The target is a dUTPase from Bacillales.

Target sequence: MNWNELYLMQYELDSFIEKEHGLTEKNLLQDKLLALFVEAGELANETRCFKFWSLKGPSEKSVILEEYVDGIHFLLSIGLETDLRFDQKTVFKTDDSLTSLFLQFNRHISEFAKSHTQERYDQMWHVYLLIGEKLDFSAEDTIRAYKEKNEVNVERQKNKY

Starting minibinder sequence: MTPDELRARAQAGYDNARDELTALLADPEAFRDPAKRIAVADTLDDLFRFLNQQVGEVGPGELGEELKAIMRAARVLFKQLGARIIELDQ

Predicted starting complex, target first:
């Protein structure tokens, strides 16, 4: 399990995006935090965990995994922007519901926005990984999906020129 | 940990990361091995975590600013690693 490889991969993608859009000297942290909020909502929508009024089940696992990986991209990018690094060694399980975990995640994003500490960065990651555990995403599956999507994103940026 | 011990440990961590990166950048065959790039990234990420935790504990002041300066230097090392990876991929 190597989060540090993912930070290197995310650095490459972020560098291409920032260069393409003339953003290499811009502070993008607030935009990335808002994007992370939006991704959490999109992920929750695919799980449908909060839709008590509907009999419709969650989306296919592959669709949910794709949205989950989008949040991983923003968490890594936020760490790069703030010089913070997550180095998780274990994933704990929880009895909390998905709805509760999404609410916890949103709260932790807000707390991190107030003060960019290593502890608050770790708390966002911890809850996000608990969401992944509830969805039955292994760390191996998550890393594989991240690498595949990151490679596609990097190739897409290169091909625009 | 005393302030002087903290300064010494922070500087030693930076010196080690710099030395590992310098050796890797000087060896193109080693650089092509992803495991070797990841090992240097591990050293830098451990240093970032250590420095950020210590900045939080010491708070505002001369020591905190010294730790932040070391952290800015570590960021330069990380960017050097990242830039060489980008160059290799092109």
């Amino acid at each position: 399990m190597n989060w540090n490889e993912l930070y290197l991969m995310q650095y490459e993608l972020d560098s291409f995006i920032e260069k393409e859009h003339g953003l290499t000297e811009k502070n993008l942290l607030q935009d990335k935090l808002l994007a992370l909020f939006v991704e959490a909502g999109e992920l929750a929508n695919e799980t449908r965990c909060f839709k008590f009024w509907s009999l419709k089940g969650p989306s296919e696992k592959s669709v949910i995994l794709e949205e989950y990986v989008d949040g991983i991209h923003f968490l890594l990018s936020i760490g790069l922007e703030t010089d913070l690094r997550f180095d998780q060694k274990t994933v704990f399980k929880t009895d909390d519901s998905l709805t509760s975990l999404f609410l916890q995640f949103n709260r932790h994003i807000s707390e991190f926005a107030k003060s960019h500490t290593q502890e608050r960065y770790d708390q966002m990651w911890h809850v996000y990984l608990l969401i992944g555990e509830k969805l039955d995403f292994s760390a191996e599956d998550t890393i594989r999906a991240y690498k595949e999507k990151n490679e596609v994103n990097v190739e897409r940026q290169k091909n625009k020129y | 940990m005393t302030p002087d011990e903290l300064r010494a440990r922070a500087q030693a961590g930076y010196d080690n990361a710099r030395d590992e990166l310098t050796a890797l950048l000087a060896d193109p065959e080693a650089f092509r091995d992803p495991a070797k790039r990841i090992a240097v990234a591990d050293t830098l990420d451990d240093l970032f975590r250590f420095l950020n935790q210590q900045v939080g504990e010491v708070g505002p002041g001369e020591l905190g600013e010294e730790l932040k300066a070391i952290m800015r230097a570590a960021r330069v090392l990380f960017k050097q690693l990242g830039a060489r990876i980008i160059e290799l991929d092109q």

All structures and outcomes described here are computed predictions rather than measurements.

## Step 1: binder position 49

Changing arginine 49 to tyrosine makes the modelled interaction far weaker. From binder helix 3, Arg49 forms salt bridges with the target's Asp87 and Asp122 and hydrogen bonds to the backbone of its Arg85. The variant cannot be placed reliably, so its contacts are unknown, but a neutral ring is probably a poor substitute beside these acidic residues. The starting design remains the current lead.

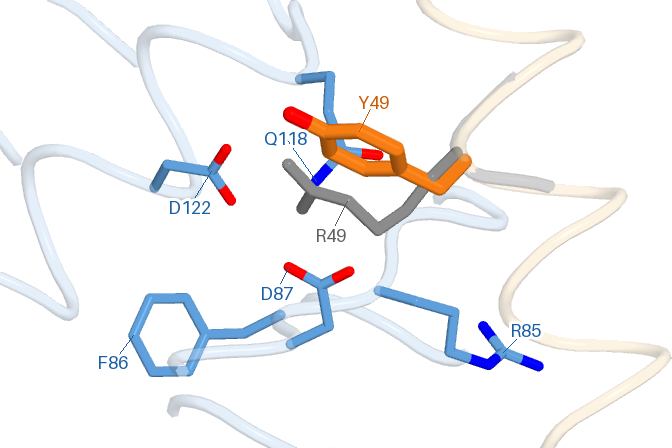
Arginine 49 (gray) to tyrosine (orange), overlaid on the earlier pose, with target residues including Arg85, Asp87 and Asp122 in blue. Here and below, any dashes link polar atoms that lie close in one sampled model; the text goes by what most predictions agree on, which may be fewer bonds.

## Step 2: binder position 78

With phenylalanine 78 changed to leucine, the design scores far below the current lead and is set aside. Phe78, on helix 4, rests against the target's Leu8, Tyr11 and Leu80. No dependable pose emerges for the variant. Leucine is also hydrophobic, but may cover this patch less well than a broad, flat ring.

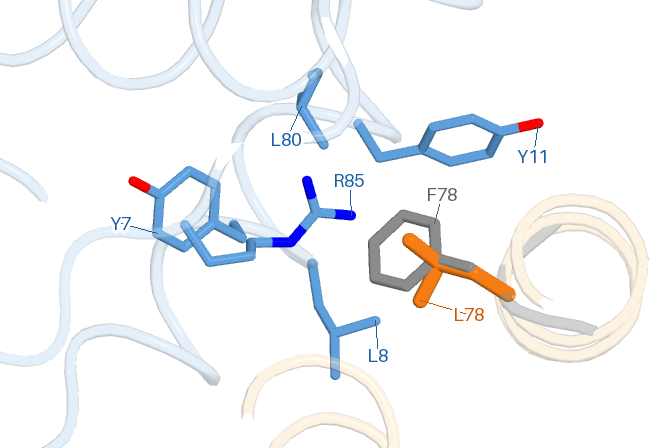
Phenylalanine 78 to leucine, overlaid on the earlier pose, with target Leu8, Tyr11 and Leu80.

## Step 3: binder position 52

Asparagine 52 to aspartate is predicted to be very harmful and is dropped. Asn52, on helix 3, hydrogen bonds to the backbone of target Asp83 and touches target Leu84. The variant's placement is uncertain. Aspartate has nearly the same shape, so the likely problems are its inability to donate a hydrogen bond and its negative charge near Asp83.

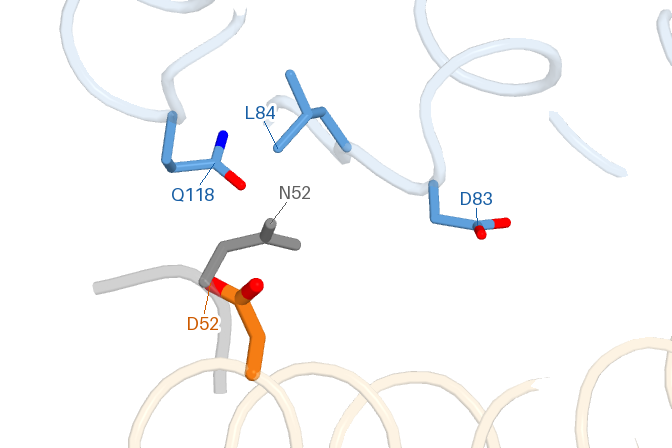
Asparagine 52 to aspartate, with target Asp83, Leu84 and Gln118.

## Step 4: binder position 75

The modelled interaction gets much weaker on changing arginine 75 to asparagine, so arginine stays. It reaches from helix 4 to lie against target Asp83 and form a salt bridge with it. Asparagine is short and neutral, and losing that charge pair plausibly explains the result, though there is no trustworthy pose to inspect.

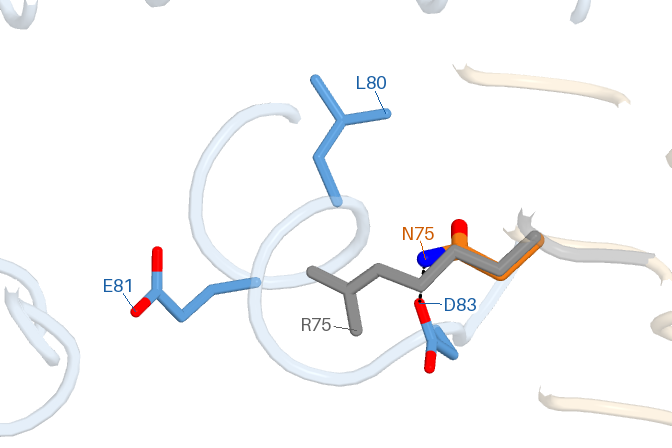
Arginine 75 to asparagine, with target Leu80, Glu81 and Asp83.

## Step 5: binder position 78

Phenylalanine 78 to isoleucine scores far below the current lead and is not kept. The ring that meets target Leu8, Tyr11 and Leu80 is gone, and the binder has no well-defined placement. Together with the leucine result, this suggests that hydrophobicity alone is not enough here.

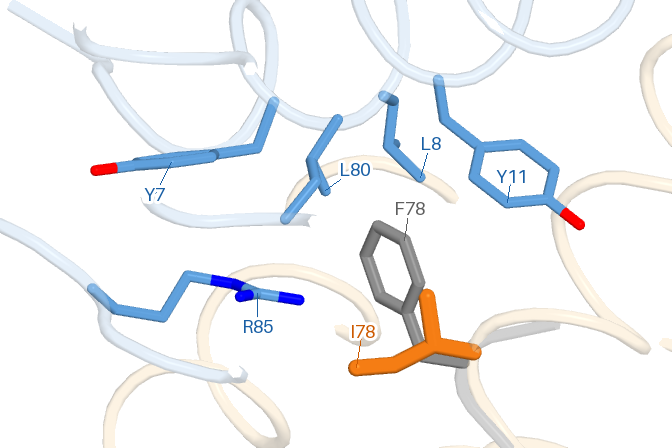
Phenylalanine 78 to isoleucine, overlaid on the earlier pose, with target Leu8, Tyr11 and Leu80.

## Step 6: binder position 78

Changing phenylalanine 78 to tyrosine makes the modelled interaction stronger. The ring still sits against target Leu8, Tyr11 and Leu80, and the new hydroxyl hydrogen bonds to the Leu8 backbone. Tyrosine may suit the site because it adds a polar tip while preserving the aromatic shape.

Elsewhere, binder Arg75 gains a hydrogen bond to the backbone of target Leu80, while the losses include the salt bridge from binder Arg49 to target Asp87. Tyr78 is carried forward in the current lead.

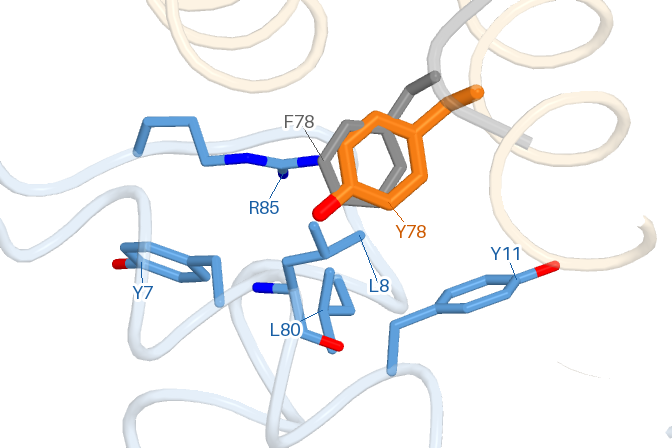
Phenylalanine 78 to tyrosine, with target Leu8, Tyr11 and Leu80.

## Step 7: binder position 45

Aspartate 45 to methionine is predicted to be severely harmful, and the current lead stands. Asp45, on helix 3, touches target Asn4 and forms a salt bridge with target Arg85. The variant yields no reliable complex. Methionine cannot pair with the arginine's charge, which is the probable cost.

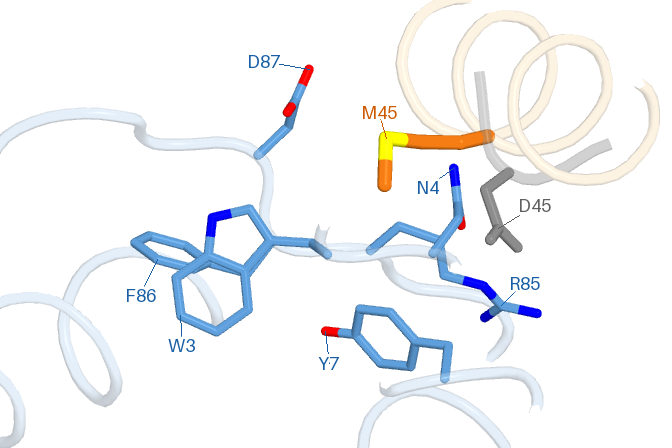
Aspartate 45 to methionine, with target residues including Asn4, Tyr7 and Arg85.

## Step 8: binder position 37

With arginine 37 changed to proline, the design scores about level with the current lead and is not adopted. Either residue at this helix 3 position only grazes target Leu8, which may explain the tolerance. Binder Asp89 trades packing against target Lys158 for a salt bridge with it. Binder Tyr78 loses its hydrogen bond to the target backbone, hinting that this bond is not essential.

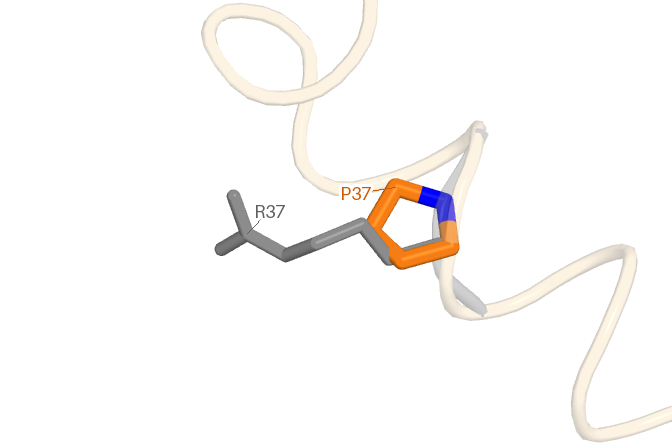
Arginine 37 to proline, with no target residue near enough to be drawn.

## Step 9: binder position 52

Asparagine 52 to aspartate, now in the design carrying Tyr78, again makes the modelled interaction far weaker and is discarded. The variant has no dependable pose. The repeat supports the idea that the backbone of target Asp83 needs a hydrogen bond donor opposite it and is poorly matched by an acid.

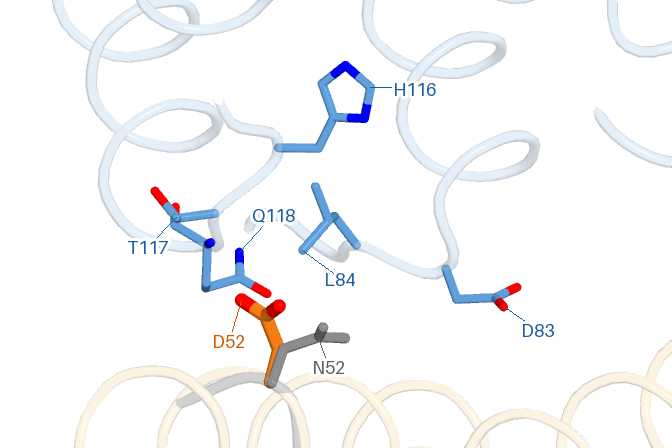
Asparagine 52 to aspartate, overlaid on the earlier pose, with target Asp83, Leu84 and Gln118.

## Step 10: binder position 38

Isoleucine 38 to leucine is predicted to be harmless, with no clear benefit. Both side chains reach from helix 3 to target Glu5, and leucine also touches target Asn4. Binder Arg49 gains hydrogen bonds to the target's Asn4 and Phe86 backbone but loses its salt bridge with target Asp122. These shifts may offset each other, and Ile38 stays.

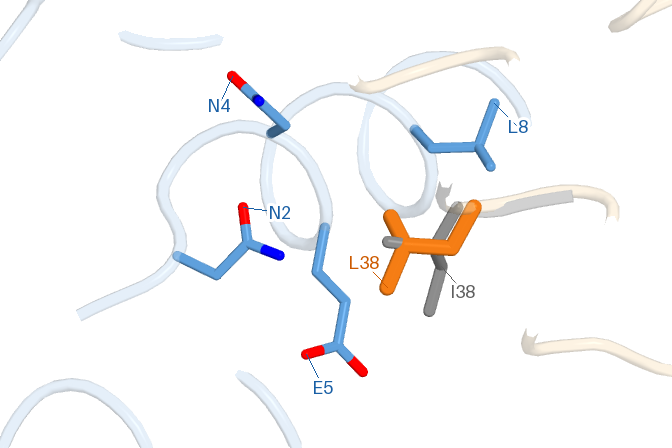
Isoleucine 38 to leucine, with target Asn2, Asn4, Glu5 and Leu8.

## Step 11: binder position 49

Arginine 49 to lysine scores far below the current lead. Arginine hydrogen bonds to the backbone of target Arg85, touches target Gln118 and pairs with target Asp122. Lysine makes none of these contacts, although it lies against Arg85 and forms a salt bridge with target Asp87. Positive charge alone therefore seems insufficient: arginine's longer reach and branched, hydrogen-bonding tip probably matter too. Arg49 is retained.

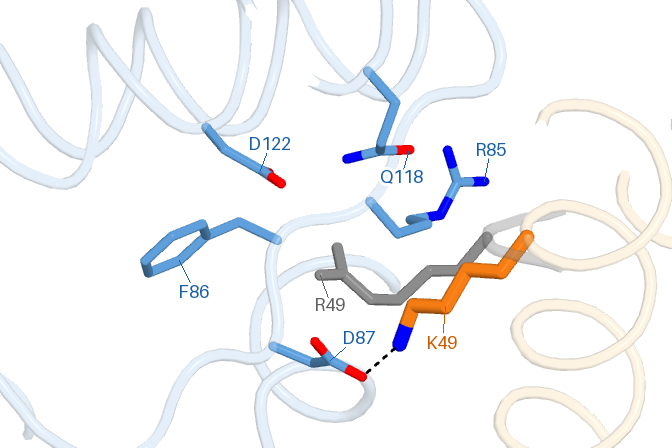
Arginine 49 to lysine, with target Arg85, Asp87, Gln118 and Asp122.

## Step 12: binder position 48

When phenylalanine 48 is changed to tryptophan, the modelled interaction gets much weaker. Phe48, on helix 3, fits against target Asp83 and Arg85, whereas tryptophan only brushes target Asp83 and Gln118. Some contacts appear elsewhere, but binder Asp45 loses its salt bridge with target Arg85. The larger ring probably fits poorly and shifts the binder, and the change is dropped.

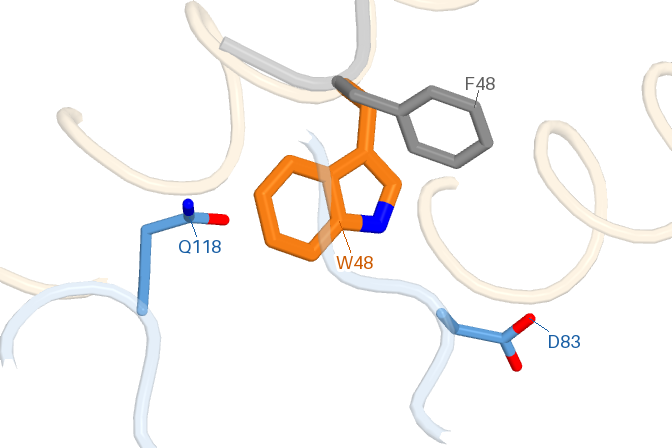
Phenylalanine 48 to tryptophan, with the old binder overlaid on the new pose beside target Asp83 and Gln118.

## Step 13: binder position 82

Glycine 82 to asparagine is predicted to be very harmful, so glycine remains. Gly82, on helix 4, makes only faint contact with target Tyr11, and the variant cannot be positioned with confidence. Lost contacts do little to explain this. One possibility is that asparagine has no room where the helix passes the target.

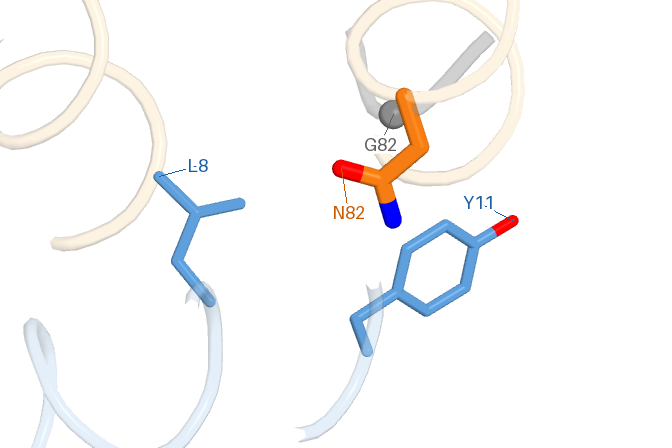
Glycine 82 to asparagine, overlaid on the earlier pose, with target Leu8 and Tyr11.

## Step 14: binder position 71

Methionine 71 to isoleucine scores above the current lead and is carried forward alongside Tyr78. Both residues sit on helix 4 against target Asp83. Binder Asn52 gains contact with target Gln118, while binder Asp42 loses its hydrogen bond to target Asn4 and binder Asp89 stops packing against target Lys158. These contacts do not clearly explain the gain, though the less flexible isoleucine may steady the local packing.

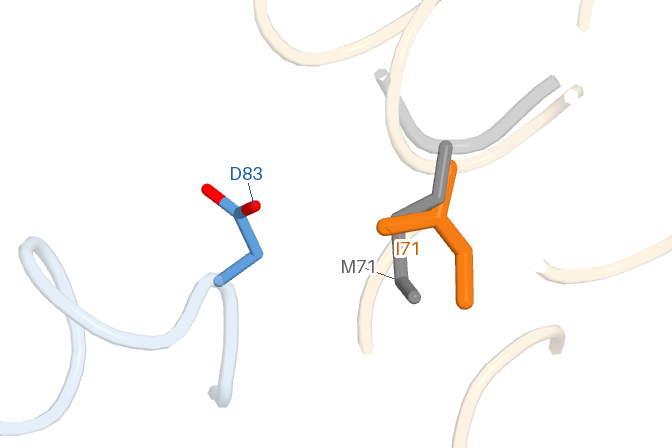
Methionine 71 to isoleucine, with target Asp83.

## Step 15: binder position 46

The modelled interaction is essentially unchanged by aspartate 46 to glutamate. Asp46, on helix 3, scarcely reaches target Asn4, and glutamate finds no consistent partner. With the same charge and little contact either way, there is presumably little to gain or lose. The current lead keeps Asp46.

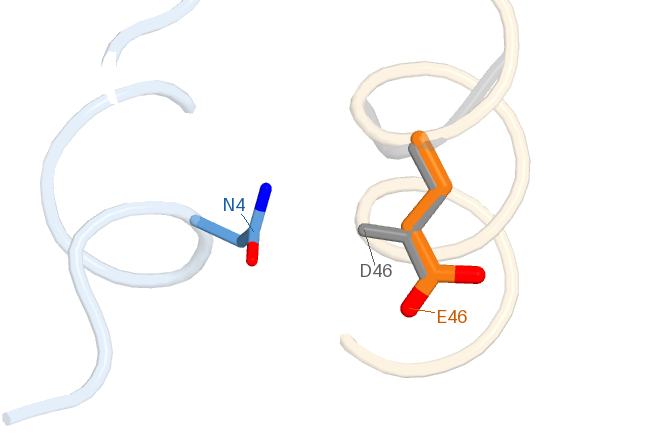
Aspartate 46 to glutamate, with target Asn4.

## Step 16: binder position 42

Aspartate 42 to lysine is predicted to be helpful and joins the current lead. Both residues rest against target Asn4 from helix 3, so the contact differences lie elsewhere. Binder Asp45 gains a hydrogen bond to Asn4, and binder Arg49 regains its salt bridge with target Asp87. Arg49 also picks up contact with target Gln118 as binder Asn52 loses it. Reversing a charge in this acidic stretch of the binder may ease repulsion from the target's acidic residues and let the neighbouring side chains settle.

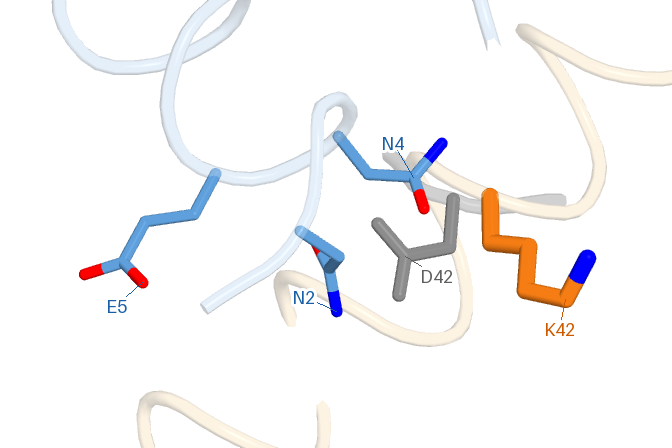
Aspartate 42 to lysine, with target Asn2, Asn4 and Glu5.

## The resulting design

The best design overall combines phenylalanine 78 to tyrosine, methionine 71 to isoleucine and aspartate 42 to lysine. It scores far above the starting design, and its interface is predicted with confidence.

Final sequence: MTPDELRARAQAGYDNARDELTALLADPEAFRDPAKRIAVAKTLDDLFRFLNQQVGEVGPGELGEELKAIIRAARVLYKQLGARIIELDQ

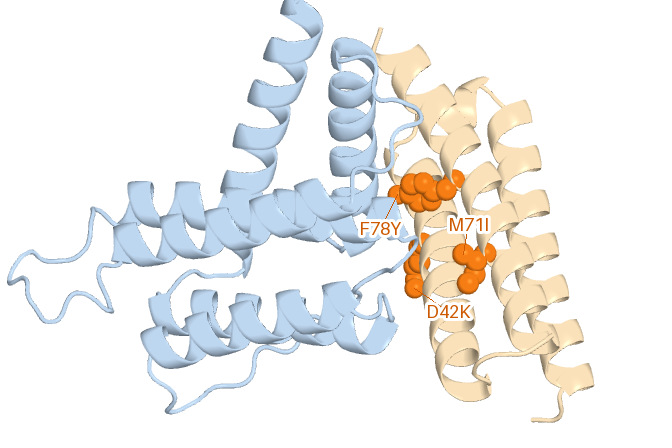
The whole final complex, with the target in pale blue, the binder in pale orange and the side chains that differ from the start as orange spheres.

## What this target wants from a binder

On binder helix 3, the predictions favor closely matched polar side chains: an acid at 45 for target Arg85, arginine at 49 for target Asp87, Asp122 and the Arg85 backbone, and a neutral amide at 52 for the backbone of target Asp83. Phenylalanine is preferred to a larger ring at 48, and lysine to aspartate at 42.

On helix 4, they favor an aromatic ring at 78, with tyrosine the best of those tried, against target Leu8, Tyr11 and Leu80. Arginine at 75 supplies the charge partner for target Asp83, and isoleucine is preferred to methionine at 71. Binder positions 37, 38 and 46 tolerate the changes tried without benefiting from them.

The changes to avoid, according to the predictions, are leucine or isoleucine at 78, lysine or tyrosine at 49, aspartate at 52, methionine at 45, asparagine at 75, and the added bulk of tryptophan at 48 or asparagine at 82. At the heart of this modelled interface, even a chemically similar replacement can be very costly.